Designing an antibody Fv against an O-methyltransferase family protein

A glutamate projects from a helix of the target, an O-methyltransferase family protein from the Terrabacteria group, placing a negative charge beside a hydrophobic patch. Every structure and effect described here is computed, and binding has not been measured.

Target sequence: MDDLNKKYLIDLHQHQNSSIEVLREFAEVNEVPIVDRLTLDLIKQLIRMNNVKNILEIGTAIGYSSMQFASISDDIHVTTIERNETMIQYAKQNLATYHFENQVRIIEVML

Starting Fv: VH: EVQLQQSGPVLVKPGASVKISCKASGYTFTKFAMHWVRQSNGKSLEWIGRIDPEIDLTSYKHNFKDKASLTVDKSSSTAYMELHSLTSEDSAVYYCARGLPGYWGQGTTLTVSS VL: QAVVTQESALTTSPGETVTLTCRSSTGAVGLTNLANWVQEKPDHLFTGLIAGTDFRMPGVPARFSGSLIGDKAALTITGAQTEDEAIYFCALYLDDEFVFGGGTKLTVL

The predicted pose of the binder on its target:
Amino acid sequence: MDDLNKKYLIDLHQHQNSSIEVLREFAEVNEVPIVDRLTLDLIKQLIRMNNVKNILEIGTAIGYSSMQFASISDDIHVTTIERNETMIQYAKQNLATYHFENQVRIIEVML
Amino acid sequence: EVQLQQSGPVLVKPGASVKISCKASGYTFTKFAMHWVRQSNGKSLEWIGRIDPEIDLTSYKHNFKDKASLTVDKSSSTAYMELHSLTSEDSAVYYCARGLPGYWGQGTTLTVSS
Amino acid sequence: QAVVTQESALTTSPGETVTLTCRSSTGAVGLTNLANWVQEKPDHLFTGLIAGTDFRMPGVPARFSGSLIGDKAALTITGAQTEDEAIYFCALYLDDEFVFGGGTKLTVL
């Protein structure tokens, strides 16, 4: 990714949802796995280009990427899978707080 | 070892501006946001704002929005806070912190006196 | 405007369990308020203890734990030690801002 394309993606991210970006800081501080911004922006563009409506995600963590995908359009539905009880608790509360419960469904995996 | 080294104490007159630096080492500078906090009267803490150095995204507490300006220099791994239109009420110790609750700098004492 | 309230002072003894609380004027404290706990020792020595409610920072002793209790964030010290005598601040993420409490002076006698 050249510097001009990286700057364009960074500028676009700054105009989207600054309140959710505090969740990224939380994840970085606590070493919670979270998708990097450039990978996230690429995936979001692929979703837009292909008019994707149904997404399966493996690894919900705190719900950051699930919500980012759902935010592209009201008709996008994300099914996301998580086994860690602490992460599931954070993700559920984040989905409620940011109003994504109607678009994002968490499957809790017990082994 | 994470270290945050702040610039030294500052004595200025009312109305001046100052720029406080926070040099980071021991981690990837762009990976964590830098917060700025002040402690007045040796007790109360006030969050001033944060900057995400990867995307230059700033946010400020509402009462500091016209008082403080946060920037970074990625090449030197240094965060800066410029404080404007200083009054005696701005006299405090100012800290940088890598992510709350994070790692803290040693503090920079600002004295605004006529 | 949002106010974060902590006990002004608490006294405990070595070996006892003590719980500090952190209350928001705007409502119940939840996980999305990202409760952070910071310890201040003499000469302005600040140490981050708990991030985002219950995540212990690296190197912080296991006797420190964070949680939500009722409508408040809480810092629990299980088996307090004399070196835990300090001022403890919480900070909550409220309305796109971080807001610090007034700090709790913990005395260990």
């Amino acid at each position: 990714m050249d510097d001009l394309n990286k700057k364009y993606l960074i500028d676009l991210h700054q105009h989207q949802n600054s309140s959710i970006e505090v969740l990224r800081e939380f994840a970085e501080v606590n070493e919670v796995p979270i998708v990097d911004r450039l990978t996230l922006d690429l995936i979001k563009q692929l979703i837009r280009m292909n008019n994707v409506k149904n997404i399966l995600e493996i690894g919900t963590a705190i719900g950051y990427s699930s919500m980012q995908f759902a935010s592209i359009s009201d008709d996008i539905h994300v099914t996301t899978i998580e086994r860690n009880e602490t992460m599931i608790q954070y993700a559920k509360q984040n989905l409620a707080t940011y109003h994504f419960e109607n678009q994002v469904r968490i499957i809790e995996v017990m082994l | 070892e994470v270290q945050l080294q702040q610039s030294g104490p500052v004595l200025v007159k009312p109305g001046a501006s100052v720029k406080i630096s926070c040099k980071a080492s021991g981690y990837t500078f762009t990976k964590f946001a830098m917060h700025w906090v002040r402690q007045s009267n040796g007790k109360s803490l006030e969050w001033i704002g944060r900057i995400d150095p990867e995307i230059d995204l700033t946010s400020y507490k509402h009462n500091f929005k016209d008082k403080a300006s946060l920037t970074v220099d990625k090449s030197s791994s240094t965060a800066y806070m410029e404080l404007h239109s200083l009054t005696s009420e701005d006299s405090a110790v100012y800290y940088c912190a890598r992510g709350l609750p994070g790692y803290w700098g040693q503090g920079t004492t600002l004295t605004v006196s006529s | 405007q949002a106010v974060v309230t902590q006990e002004s002072a608490l006294t405990t003894s070595p070996g006892e369990t003590v719980t500090l609380t952190c209350r928001s004027s705007t409502g119940a404290v939840g996980l999305t308020n990202l409760a952070n706990w910071v310890q201040e020792k003499p000469d302005h020595l600040f140490t981050g203890l708990i991030a985002g409610t219950d995540f212990r920072m690296p190197g912080v002793p296991a006797r420190f734990s964070g949680s939500l209790i009722g409508d408040k964030a809480a810092l629990t010290i299980t088996g307090a030690q004399t070196e835990d005598e300090a001022i403890y601040f919480c900070a909550l993420y409220l309305d796109d801002e971080f807001v610090f409490g007034g700090g709790t002076k913990l005395t260990v006698l």

HC and LC mark the binder's heavy and light chains, each numbered sequentially. At the start, that glutamate, target E25, forms a hydrogen bond with HC H35 and a salt bridge with HC R50. HC D52 and E54 pair with target R37, while the LC loops cover target V22, F26 and a second helix around Y90. Each mutant is compared with the parent sequence, the best design so far.

1. HC F32T + LC Y93F gives a poorer predicted binder. In the parent sequence, HC F32 rests against target E28 and V29, and LC Y93 against target V22. One mutation removes a ring and the other only a hydroxyl, but the mutant cannot be placed reliably, and their effects cannot be separated.

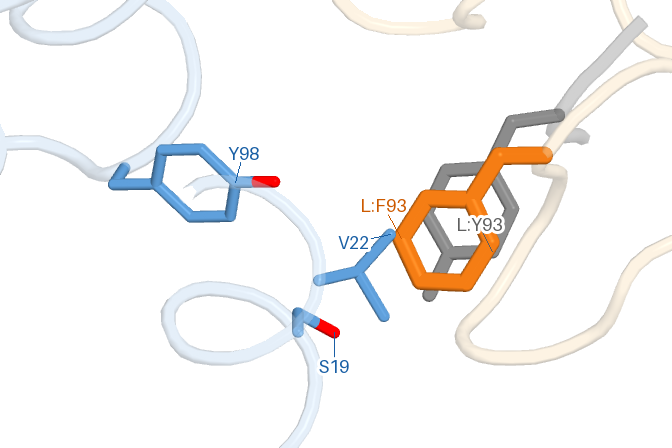
LC Y93F near target S19, V22 and Y98, with the old side chain gray, the new one orange and target residues blue. Dashes in these pictures mark polar contacts in a single prediction; the text goes by what most predictions agree on, which may be fewer bonds.

2. LC G30S makes a better predicted binder and becomes the parent sequence. Glycine and serine both only graze target Q93, so the contacts do not explain the gain. Replacing a flexible glycine may steady CDR-L1.

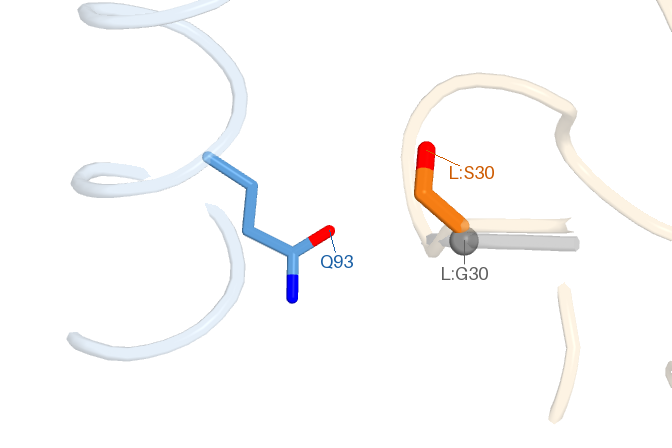
LC G30S beside target Q93.

3. With LC L31S + LC Y93L, the Fv is a much poorer predicted binder. LC L31 normally lies against target Q89, Y90 and Q93, with a backbone hydrogen bond to the last, while LC Y93 covers target V22. No dependable pose emerges. Both mutations reduce the available packing surface, and either could be responsible.

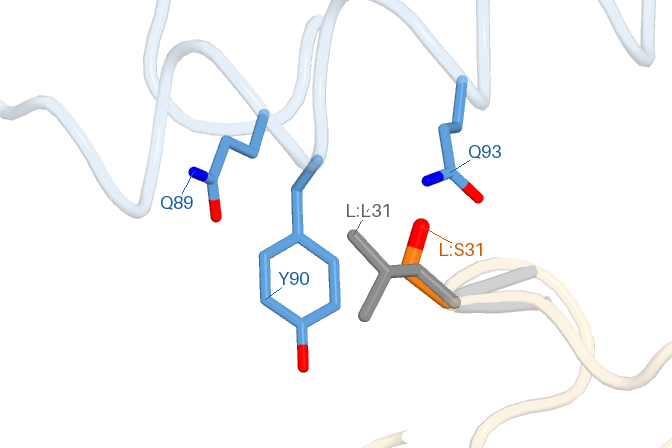
LC L31S, overlaid on the parent pose, with target Q89, Y90 and Q93.

4. HC G99D + LC Y93F also yields a much poorer predicted binder. HC G99, in CDR-H3, sits just within reach of target E25 and V29, and LC Y93 meets target V22. The mutant's placement is uncertain. Aspartate could plausibly crowd and repel target E25, although this pair does not isolate that effect.

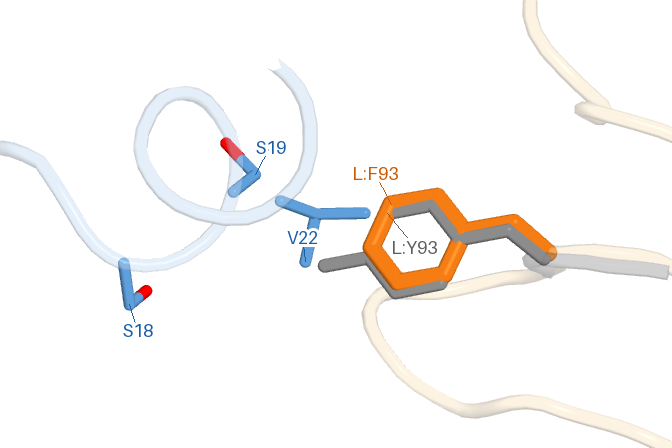
LC Y93F, overlaid on the parent pose, with target S18, S19 and V22.

5. The mutant LC S30K + LC F98Q is a poorer predicted binder. Lysine, like serine, only brushes target Q93, and glutamine gives up the contact of LC F98 with target V22. Also gone are HC K31's packing against target E28, LC L31's backbone hydrogen bond to target Q93, and a like-charge approach between HC D52 and target E21. Uncovering the valine may contribute, but the lysine cannot be excluded.

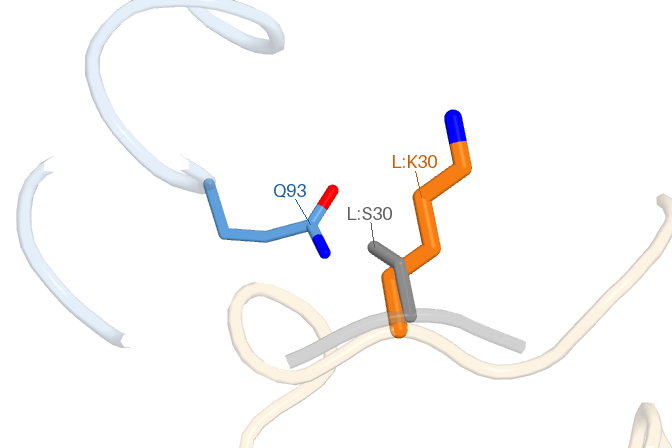
LC S30K beside target Q93.

6. HC L57E, in CDR-H2, produces a poorer predicted binder. Leucine lies against target Q14 and E21, whereas glutamate hardly reaches those residues or target S18. The likely costs are lost packing and another negative charge near target E21, which already has HC D52 close by.

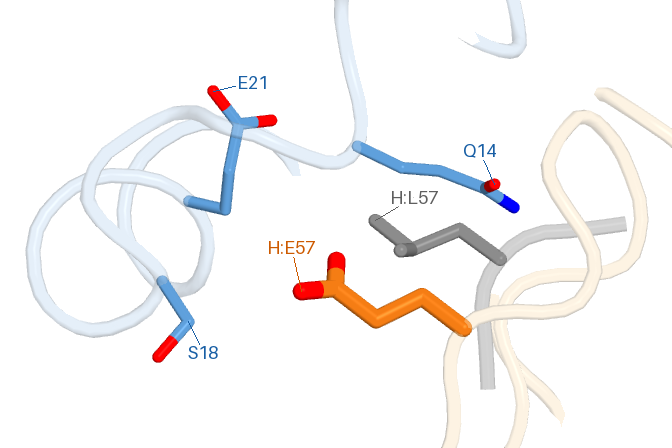
HC L57E with target Q14, S18 and E21.

7. LC F55L leaves the Fv a poorer predicted binder. This CDR-L2 phenylalanine spans target F26, N30, V32, M87 and Y90, and leucine keeps only the contact with N30. Hydrophobic character alone seems insufficient where a broad ring bridges two helices.

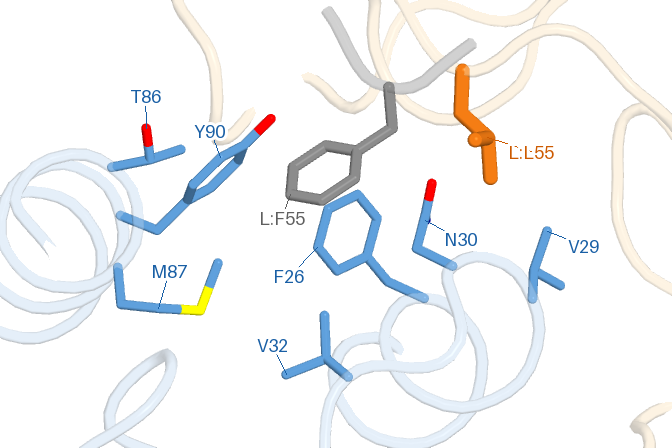
LC F55L among target F26, N30, V32, M87 and Y90.

8. HC H35N + HC R50D results in a much poorer predicted binder. These mutations replace the two side chains that bond to target E25, and no reliable complex is obtained. Asparagine may be too short to keep the hydrogen bond, while aspartate would turn charge attraction into repulsion. Their separate costs are unknown.

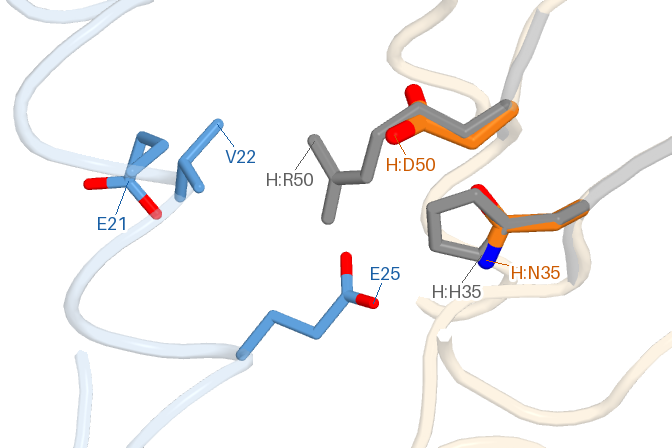
HC H35N + HC R50D, overlaid on the parent pose, with target E21, V22 and E25.

9. LC T32A + LC Y93F gives a much better predicted binder, and both mutations join the parent sequence. Alanine still meets target N94 and T97, though it loses threonine's contact with target Q93 and hydrogen bond to target T97. Phenylalanine stays against target V22. Elsewhere, LC L34 now reaches target L23, and LC A51 gains a backbone hydrogen bond to target N30. Trimming the side chains may let the LC settle more snugly, but the credit belongs to the pair.

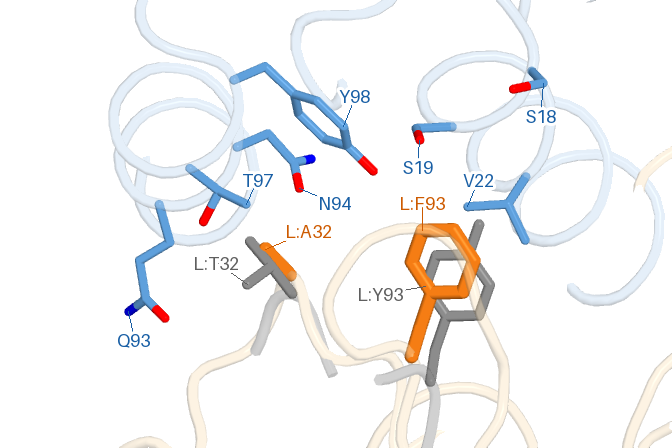
LC T32A + LC Y93F with target V22, Q93, N94 and T97.

10. With LC L31P + LC F93D, the mutant is a much poorer predicted binder. Its pose is too uncertain to show what becomes of the parent's contacts with target Q89, Y90, Q93 and V22. Proline could distort CDR-L1, and aspartate would put a charge where a ring covers the valine.

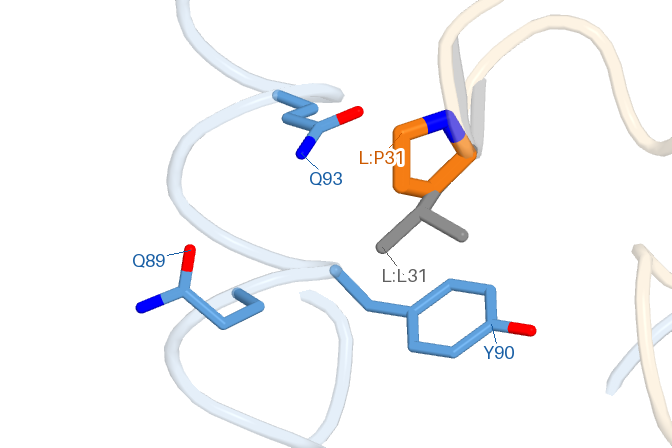
LC L31P, overlaid on the parent pose, with target Q89, Y90 and Q93.

11. LC L34Y is a poorer predicted binder than the parent sequence. Tyrosine keeps leucine's contacts with target V22, L23 and F26, adds target Y90, and hydrogen-bonds to target N94. Extra contacts therefore need not help. The larger, rigid ring may fit this hydrophobic patch less comfortably.

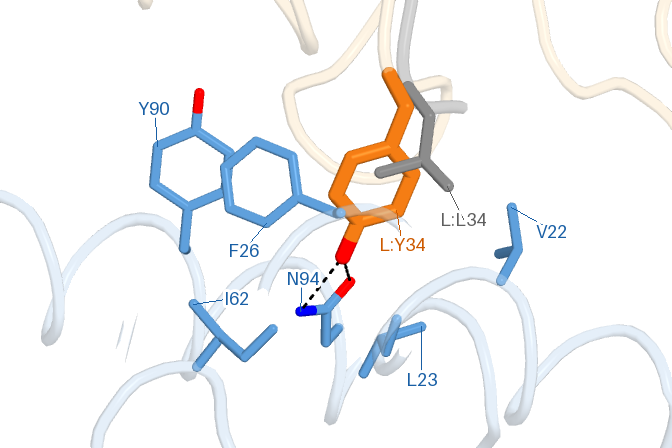
LC L34Y among target V22, L23, F26, Y90 and N94.

12. LC F98W makes a comparable predicted binder and is not kept. Either ring rests against target V22, although HC K31 loses its contact with target E28. This CDR-L3 position appears to accept a larger aromatic without benefiting from it.

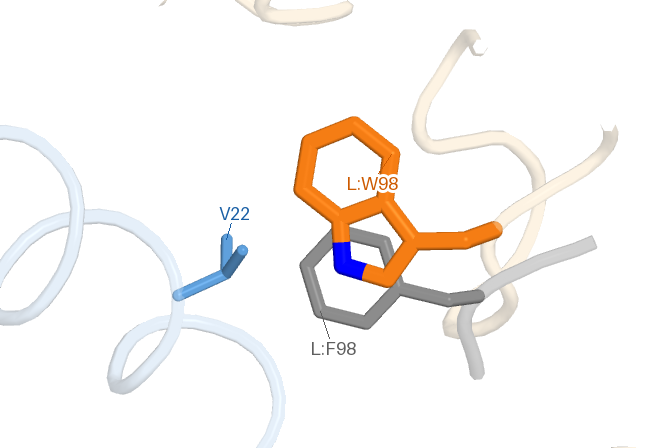
LC F98W beside target V22.

13. LC S30T + LC M57Q yields a better predicted binder, and both mutations are carried forward. Before and after, LC position 30 only skims target Q93 and T97, and LC position 57 only skims target V29. The new contacts appear on the other chain, where HC L100 settles against target E25 and F26. This suggests an indirect effect, which cannot be assigned to either mutation.

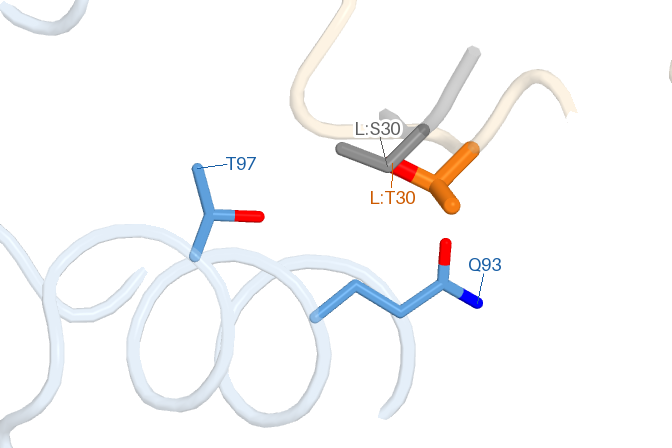
LC S30T near target Q93 and T97.

14. LC L34F + LC D96Y produces a much poorer predicted binder. Both positions keep their partners: target V22, L23 and F26 for the first, and target S19 for the second. LC Q57 gains a hydrogen bond to target N30, but HC A33 stops packing against target E25, as does HC L100 against target E25 and F26. Added LC bulk may shift how the HC sits.

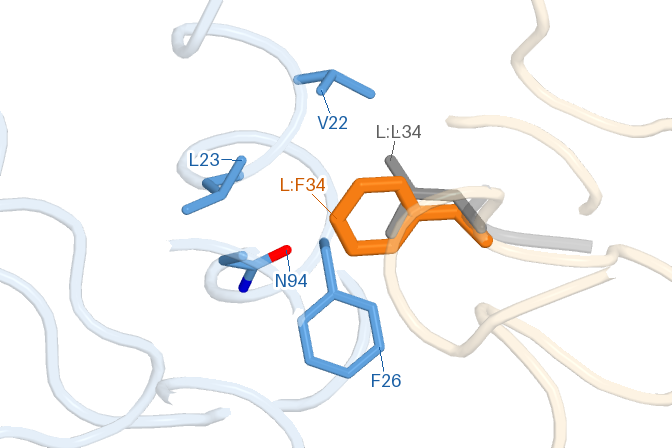
LC L34F with target V22, L23, F26 and N94.

15. HC G99A + LC D54E gives about as good a predicted binder as the parent sequence, which is retained. Alanine makes firmer contact with target E25 than glycine does, while glutamate loses LC D54's hydrogen bond to target Y90. Again, LC Q57 bonds to target N30, and the packing of HC A33 and L100 is lost. Gains and losses may cancel.

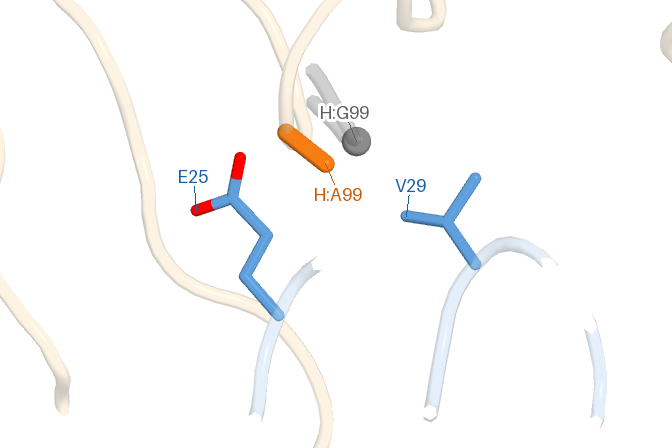
HC G99A near target E25 and V29.

16. On its own, LC L34F makes a poorer predicted binder. The ring meets target V22, L23 and F26 as leucine does, and LC Q57 bonds to target N30. However, HC A33 and L100 lose their packing around target E25, and HC K74 approaches the like-charged target K6. Since tyrosine also fares poorly here, ring bulk is the likely problem. The larger drop in mutant 14 suggests that LC D96Y adds a cost in that background.

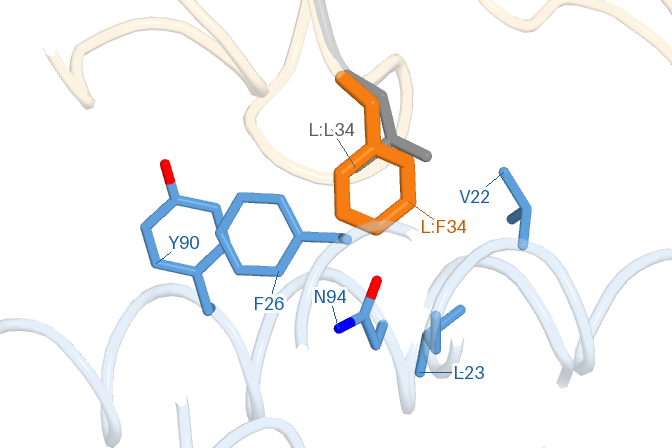
LC L34F with target V22, L23, F26, Y90 and N94.

The best design overall is mutant 13, a much better predicted binder than the start, with a confidently modelled interface. Relative to the starting Fv, it carries LC G30T + LC T32A + LC M57Q + LC Y93F.

Final Fv: VH: EVQLQQSGPVLVKPGASVKISCKASGYTFTKFAMHWVRQSNGKSLEWIGRIDPEIDLTSYKHNFKDKASLTVDKSSSTAYMELHSLTSEDSAVYYCARGLPGYWGQGTTLTVSS VL: QAVVTQESALTTSPGETVTLTCRSSTGAVTLANLANWVQEKPDHLFTGLIAGTDFRQPGVPARFSGSLIGDKAALTITGAQTEDEAIYFCALFLDDEFVFGGGTKLTVL

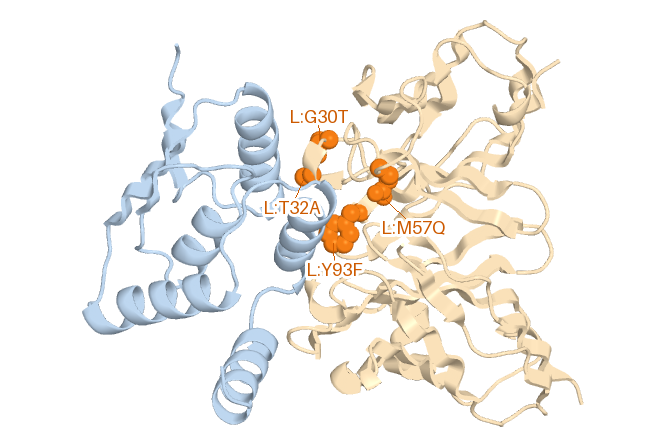
The final complex, with the target pale blue, the binder pale orange and side chains that differ from the start as orange spheres.

For this target, the predictions favor a hydrogen-bond donor and a positive charge facing target E25, supplied by HC H35 and R50, with HC A33 and L100 packed nearby. The acidic HC D52 and E54 pair with target R37, though neither is varied here. Near target E21, HC position 57 favors leucine over an acid.

On the hydrophobic patch, the favored arrangement has aromatic LC F55 between target F26 and Y90, rings at LC 93 and 98 over target V22, and leucine at LC 34. Along the second helix, it has leucine at LC 31 and a small alanine at LC 32, the latter tested only together with LC Y93F. The predictions argue against aromatics at LC 34 and against shrinking LC F55. Less directly, through paired mutations, they also discourage acids near target E25, polar replacements for the rings over target V22, and serine or proline at LC 31.